Engineer: The target is a DUF3365 domain-containing protein from Gammaproteobacteria, with this sequence: MKFISSHASLLCALTLLPLQLSADVAVPDKELKEARSLIKSFGGDLKAALKPAMKSGGPVNAIEVCNLQAGPIAETISSQSDWKVARTSLKVRNADNTPDNWELKTLLQFEQRKAAGEDIKKMDHAEVVTQEGQTLYRYMKAIPTADLCVKCHGSQLDNAVAAKLKEHYPYDQAVGYNVGDIRGAFTLTKIVE

The starting minibinder is: NEEAADMEFYEFMSDTLFIFVDEYEDHRHHHHHDDDDDDDDDDDDDEEEEEEMKKDLEDFQEIMEEFMEFMREREERKRKQQQ

The predicted pose of the binder on its target:
Amino acid sequence: MKFISSHASLLCALTLLPLQLSADVAVPDKELKEARSLIKSFGGDLKAALKPAMKSGGPVNAIEVCNLQAGPIAETISSQSDWKVARTSLKVRNADNTPDNWELKTLLQFEQRKAAGEDIKKMDHAEVVTQEGQTLYRYMKAIPTADLCVKCHGSQLDNAVAAKLKEHYPYDQAVGYNVGDIRGAFTLTKIVE
Amino acid sequence: NEEAADMEFYEFMSDTLFIFVDEYEDHRHHHHHDDDDDDDDDDDDDEEEEEEMKKDLEDFQEIMEEFMEFMREREERKRKQQQ
Repeated sequence: MKFISSHASLLCALTLLPLQLSADVAVPDKELKEARSLIKSFGGDLKAALKPAMKSGGPVNAIEVCNLQAGPIAETISSQSDWKVARTSLKVRNADNTPDNWELKTLLQFEQRKAAGEDIKKMDHAEVVTQEGQTLYRYMKAIPTADLCVKCHGSQLDNAVAAKLKEHYPYDQAVGYNVGDIRGAFTLTKIVE
Repeated sequence: NEEAADMEFYEFMSDTLFIFVDEYEDHRHHHHHDDDDDDDDDDDDDEEEEEEMKKDLEDFQEIMEEFMEFMREREERKRKQQQ
């Protein structure tokens, strides 16, 4: 019994079956730039609300403005684009931040990437996802816990200032995060037709 | 509840600060990469823009410090009322 004839065609067919990643599998660069720009707009709009609130009425007024305005700001940005802009985390305090299955998987992958030494400040993920018959662009950007730019400038805000901040920030541990932890992520979703 | 509102505010402030840190580092990244040519066309405008970003970072750091002091005082007040 001889099975040897013409198996070259079989090998060619197997090489044509590899899961080719077509252009439809990757989120286009234009869309990623828009997603990142929307995150920047969210920060800018929140800044524009918080600075005058802090100046006029201090922390109590700033808390009230944040509680009243953060949701409307996110909704306004979402309504002005085809993206829905939100936040999510593994340690949910606000039920609105509860991750869906894809977000949960992505957050866990972020934890693995962090454990492998990846810089959280540059950590993101984008994916083309099929969900309930729809094609979605999904983008997540990790949010580090209280990672201030002081270290980036080689500031001589030395051990005395760092110790004072640590003494005054027992609430970082009370909120369940330490500096260098992933607090959560910005999560953006766009339905593709 | 008051504690949930305080924690949500802390998270928004921390997230907002991160946005400005990320924006600032992205600005420095463009400066570092020598975009089109090696001319210094990014000197005056980029330096002024960088200074504004640093000021925004300092402003949010100050707000965060004021909030953390407020939280500490409030926790102390609650502890004294519980006797």

Where do they meet?

Analyst: Every structure and outcome here is a computational prediction, and none comes from an assay. The binder uses two helices. The first runs across nonpolar target residues such as Leu46, Cys66 and Ile143, beside the basic Arg87, Arg93 and Arg183. The second lies along target Lys47, Lys51, Met54 and Ile63.

Engineer: What happens with p.Asp6Glu, p.Asp15Tyr, p.Glu66Leu and p.Phe70Ile together?

Analyst: Binder Asp6 grazes target Ile63, while Asp15 forms salt bridges with target Arg87 and Arg183 and touches Ile143. Binder Glu66 meets target Met54, and Phe70 covers target Pro59, Val60 and Ile63. The mutant is a poorer predicted binder. It has no reliable placement, so its contacts are unknown. Removing an acid from between two arginines is a plausible cost, but no mutation is isolated.

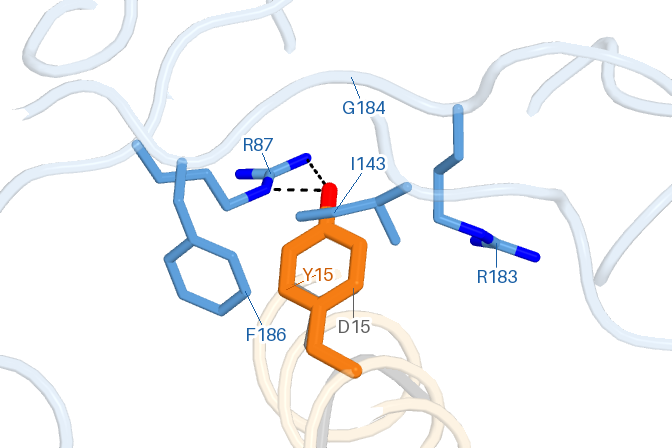
The p.Asp15Tyr site, with the old side chain gray, the new one orange, and target residues including Arg87, Ile143 and Arg183 blue. In every panel, a dashed line is a polar contact in that particular model; a bond that most other predictions lack is treated as absent in the text.

Engineer: And p.Asp6Ser, p.Phe9Trp, p.Asp56Glu and p.Glu65Lys?

Analyst: Binder Asp6 skims target Ile63, and Phe9 sits against target Ala62, Ile63 and Cys66. On the second helix, Asp56 pairs with target Lys47, and Glu65 has no consistent partner. The set is expected to hurt. Its placement is again uncertain, so crowding by the larger tryptophan is only a guess.

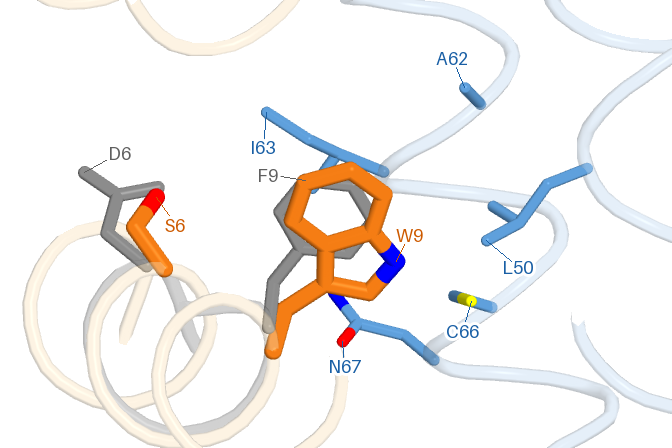
Mutations p.Phe9Trp and p.Asp6Ser, with target Ala62, Ile63 and Cys66.

Engineer: What about p.Tyr10Leu alone?

Analyst: Tyr10, on the binder's first helix, rests against target Val175. Predicted binding is about unchanged, so the starting design remains the parent. Leucine contacts target Tyr171 instead, perhaps trading one nonpolar contact for a comparable one.

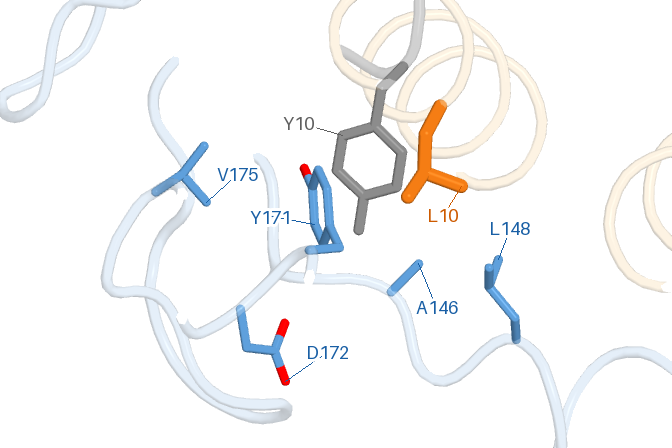
Mutation p.Tyr10Leu, with target Tyr171, Asp172 and Val175.

Engineer: How does p.Phe60Met fare?

Analyst: Phe60, on the binder's second helix, lies against target Lys47. The mutation is predicted to stabilize the complex greatly, and this mutant becomes the parent. Methionine keeps the Lys47 contact, while binder Ile63 gains target Leu50 and binder Asp15 settles against target Arg87. A flexible, unbranched side chain may fit along the lysine's carbon chain better than a rigid ring, letting both helices seat.

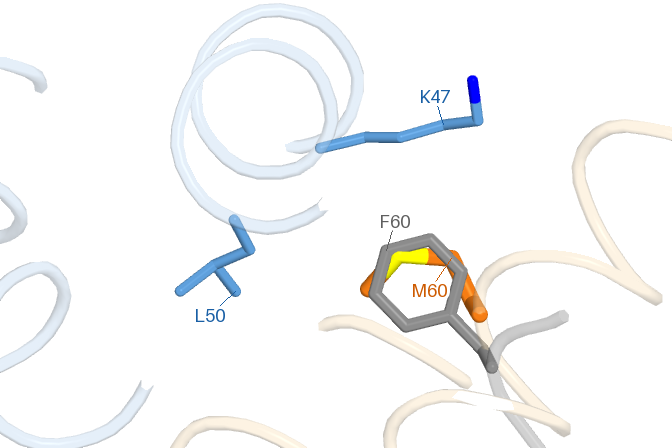
Mutation p.Phe60Met, with target Lys47 and Leu50.

Engineer: What does p.Phe9Leu do?

Analyst: The ring of binder Phe9 spans target Ala62, Ile63 and Cys66. Replacing it is predicted to destabilize the complex severely. Leucine keeps the last two contacts but misses Ala62, and binder Asp15 loses packing against target Arg87 and Arg183. The smaller side chain probably fills this patch less well, with effects farther along the helix.

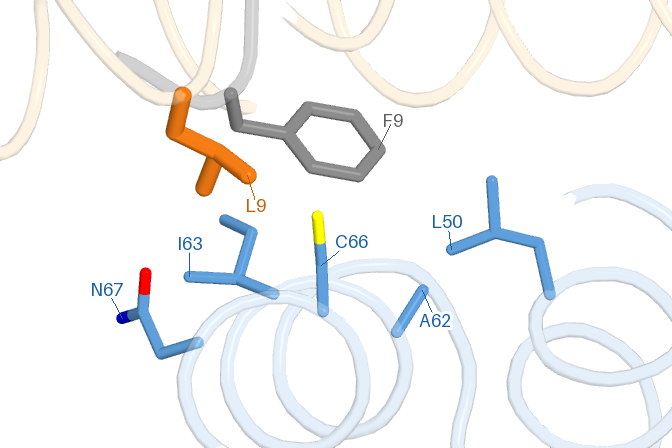
Mutation p.Phe9Leu, with target Leu50, Ala62, Ile63 and Cys66.

Engineer: And p.Asp59Glu with p.Arg72His?

Analyst: Both are on the second helix, where Asp59 forms salt bridges with target Lys47 and Lys51, and Arg72 has no lasting contact in this parent. The pair is predicted to be neutral and is not kept. Binder Glu59 makes the same bridges and His72 stays unengaged, suggesting that either acid serves at position 59.

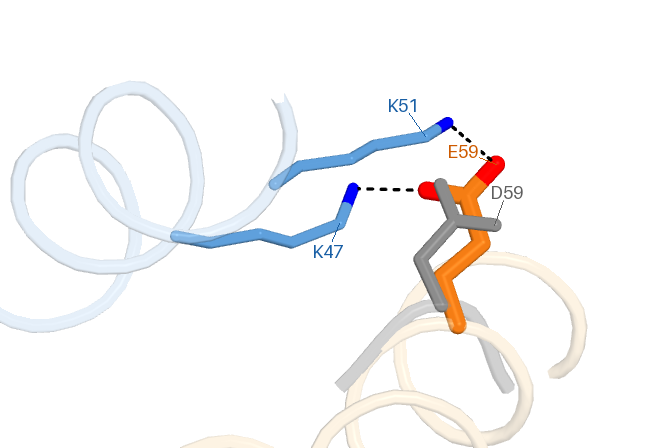
Mutation p.Asp59Glu, with target Lys47 and Lys51.

Engineer: What about p.Glu25Gln?

Analyst: Glu25, on the binder's first helix, forms a salt bridge with target Lys121. Expected binding hardly moves, and the parent stays. Glutamine only brushes the lysine, so the bridge seems to contribute little, as is common when water competes for both charges.

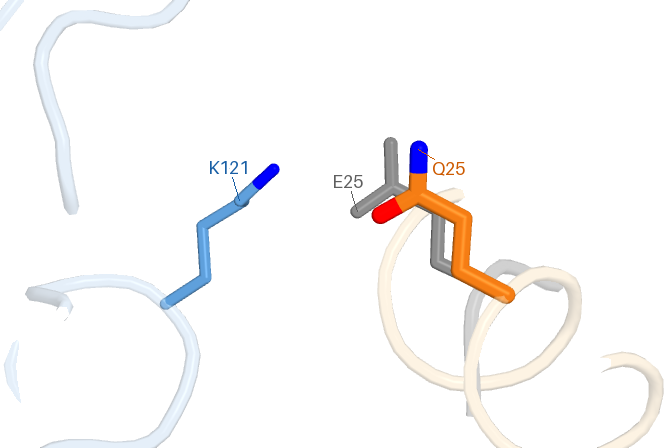
Mutation p.Glu25Gln, with target Lys121.

Engineer: Suppose the mutant has p.Asp22Leu, p.Glu25Leu, p.Glu66Val and p.Arg72Leu.

Analyst: Binder Asp22 and Glu25 pair with target Lys141 and Lys121, respectively. Binder Glu66 touches target Met54, and Arg72 is free. This is a far poorer predicted binder. The leucines at 22 and 25 still touch the lysines but cannot balance their charge, Val66 meets target Pro59 and Ile63, and Leu72 finds no partner. The binder shifts, and its Glu11 loses a bridge to target Arg183. Stripping several acids from a basic site may be responsible, though their effects cannot be separated.

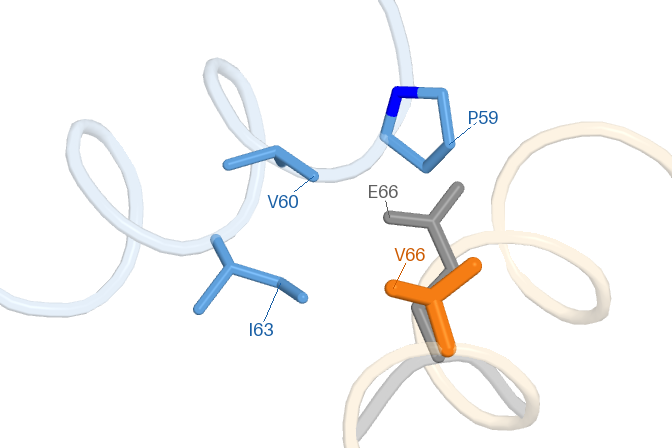
Mutation p.Glu66Val, with the old binder laid onto the new pose beside target Pro59, Val60 and Ile63.

Engineer: How about p.Phe67Trp?

Analyst: Phe67, on the binder's second helix, leans on target Ile63. The mutant is predicted to bind about as well as the parent, which is retained. Tryptophan preserves that contact. Elsewhere, binder Met68 gains target Leu165 while binder Glu11 loses its bridge to target Arg183, so gains and losses may cancel.

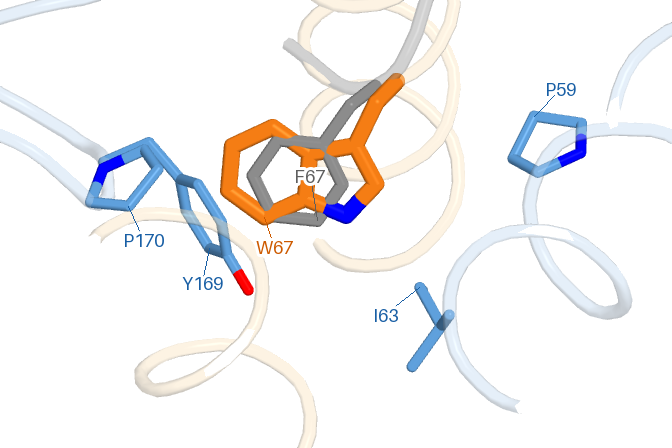
Mutation p.Phe67Trp, with target Pro59, Ile63, Tyr169 and Pro170.

Engineer: What follows from p.Asp6Asn and p.Asp56Leu?

Analyst: Binder Asp6 lightly touches target Ile63, whereas Asp56 lies against target Lys47 in a salt bridge. The pair is expected to hurt badly. No dependable pose emerges to explain why. Leucine cannot make that bridge, which makes it a suspect, but both mutations remove a negative charge.

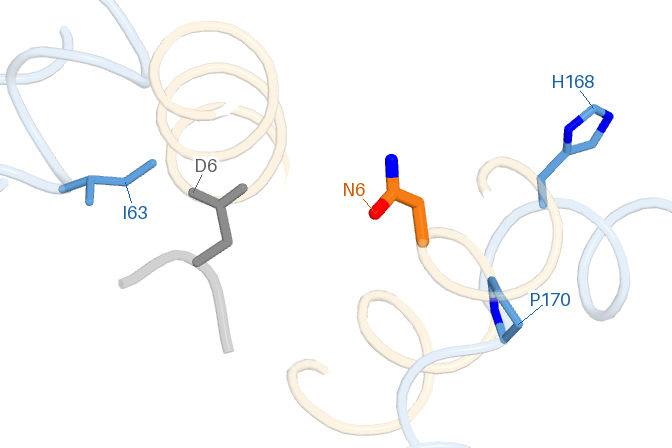
Mutation p.Asp6Asn, with the mutant laid onto the parent's pose near target Ile63, His168 and Pro170.

Engineer: And p.Thr16Val with p.Arg72Glu?

Analyst: Binder Thr16, on the first helix, contacts target Leu46, and binder Arg72 still lacks a steady partner. The pair is expected to help, and both mutations enter the parent. Val16 only grazes target Gly43 and Leu46, Glu72 brushes target Leu157, and binder Met13 gains target Leu50. Such light contacts explain little. Swapping a hydroxyl for a methyl may suit the nonpolar surface, and added negative charge may suit the basic site.

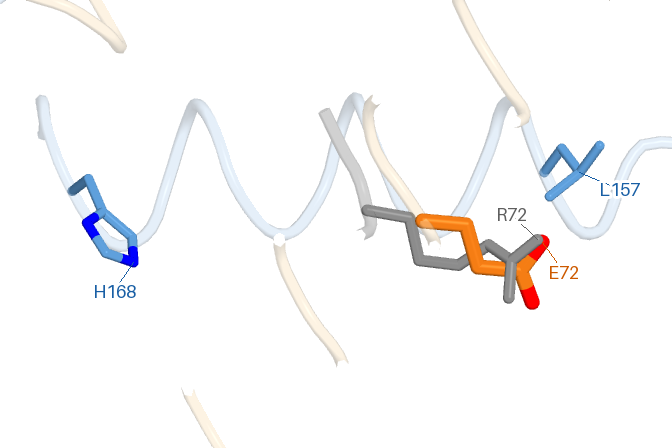
Mutation p.Arg72Glu, with target Leu157 and His168.

Engineer: What about p.Phe9Tyr and p.Asp15Ser?

Analyst: Binder Phe9 covers target Ala62, Ile63 and Cys66, while Asp15 bridges target Arg87 and Arg183 and touches Ile143. The mutations are predicted to destabilize the complex strongly. Tyrosine retains the ring's contacts, but serine keeps only target Ile143, and the binder moves. The lost salt bridges are the likelier cause, although a penalty from tyrosine's hydroxyl cannot be excluded.

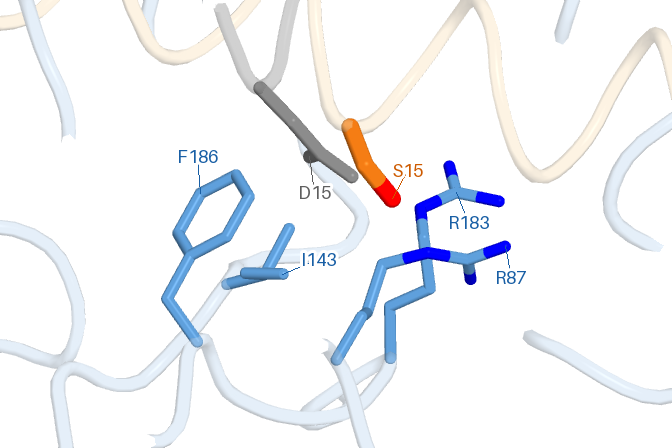
Mutation p.Asp15Ser, with target Arg87, Ile143, Arg183 and Phe186.

Engineer: How do p.Met7Gln, p.Phe12Val, p.Glu23Asp and p.His29Glu fare together?

Analyst: All lie on the binder's first helix. Met7 touches target Arg93, Leu165, Tyr169 and Val175, and Phe12 touches target Phe42, Leu46, Cys66, Ala70 and Arg87. Glu23 meets target Lys40, and His29 has no regular contact. The mutant is a better predicted binder and becomes the parent.

Gln7 keeps target Arg93 and hydrogen-bonds to the backbone of target Tyr171, while Val12 retains only target Cys66. Asp23 and Glu29 form salt bridges with target Lys40 and Lys122, respectively. Binder Glu8 gains a bridge to target Arg93 as Glu11 loses one to target Arg183. The new polar contacts may outweigh the lost packing, or valine may relieve crowding, but no single mutation can take the credit.

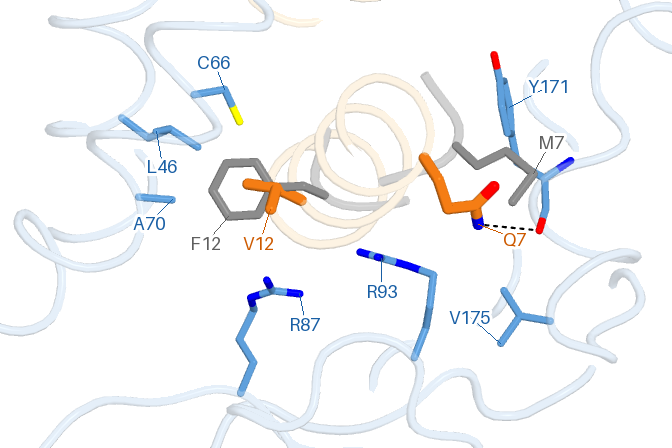
Mutations p.Phe12Val and p.Met7Gln, with target Leu46, Cys66, Arg93 and Tyr171.

Engineer: And p.Phe9Leu, p.Tyr10Lys, p.Ile63Met and p.Glu66Asp?

Analyst: Binder Phe9 now reaches target Leu50 as well as Ala62, Ile63 and Cys66. Binder Tyr10 lies against target Tyr171 and hydrogen-bonds to Asp172. The binder's own Ile63 meets target Leu50 and Lys51, and its Glu66 meets target Met54. The set is expected to hurt greatly.

The pose changes, Leu9 lacks the target Leu50 contact, Lys10 has no stable partner, and binder Gln7 loses target Tyr171. Met63 adds target Met54, which Asp66 only skims. Since p.Phe9Leu alone is costly in an earlier parent, it probably contributes here, and a new lysine may be unwelcome on this basic surface.

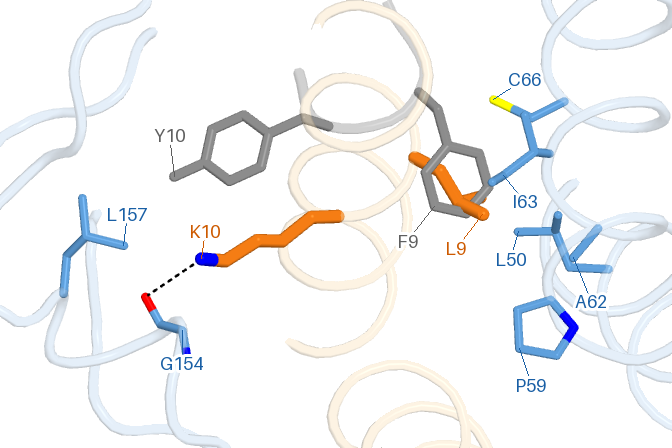
Mutations p.Phe9Leu and p.Tyr10Lys, with target Leu50, Ala62, Ile63 and Cys66.

Engineer: What does p.Ala5Leu do?

Analyst: Ala5, early in the binder's first helix, hydrogen-bonds through its backbone to target Asn67. Predicted binding stays level, and alanine is retained. Leucine keeps the bond and adds side-chain contact with Asn67, but a nonpolar group probably gains little against a polar amide.

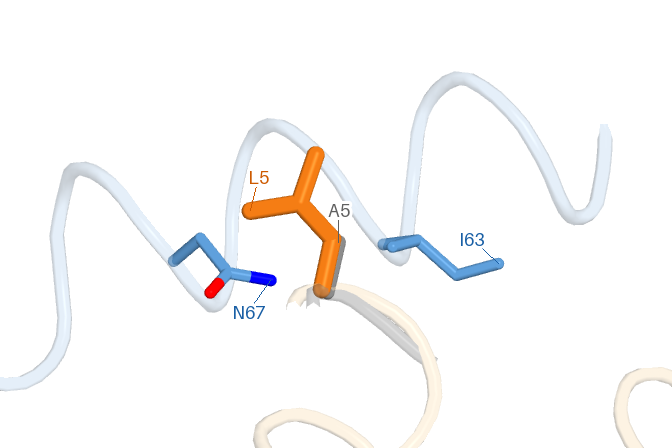
Mutation p.Ala5Leu, with target Ile63 and Asn67.

Engineer: Which design comes out best overall?

Analyst: The one carrying p.Met7Gln, p.Phe12Val, p.Thr16Val, p.Glu23Asp, p.His29Glu, p.Phe60Met and p.Arg72Glu. It is a far better predicted binder than the start, with a confidently modelled interface: NEEAADQEFYEVMSDVLFIFVDDYEDHREHHHHDDDDDDDDDDDDDEEEEEEMKKDLEDMQEIMEEFMEFMEEREERKRKQQQ

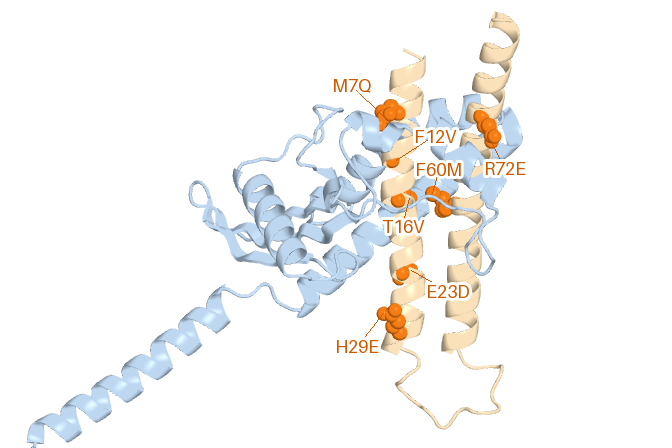
The whole final complex, with the target pale blue, the binder pale orange, and side chains that differ from the start as orange spheres.

Engineer: So what does this target want from a binder?

Analyst: The predictions favor well-fitted nonpolar side chains surrounded by acids. The clearest evidence, from single mutations, is for phenylalanine over leucine at binder position 9, against target Leu50, Ala62, Ile63 and Cys66, and for methionine over phenylalanine at 60, beside target Lys47. Binder Phe18, Ile19, Phe20 and Phe70 also supply modelled packing, though none is tested alone.

Combined mutations suggest keeping binder Asp15 between target Arg87 and Arg183, Asp56 at target Lys47, and Asp22 at target Lys141. Also favored, only as parts of groups, are valines at binder positions 12 and 16, glutamine at 7, and acids at 23, 29 and 72. In the final model those acids pair with target Lys40, Lys122 and Lys164. Binder positions 5, 25, 59 and 67 tolerate some change, as does 10 in the starting design.

The predictions argue against shrinking binder Phe9 to leucine, neutralizing Asp15 or Asp56, or replacing several interface acids with nonpolar residues at once.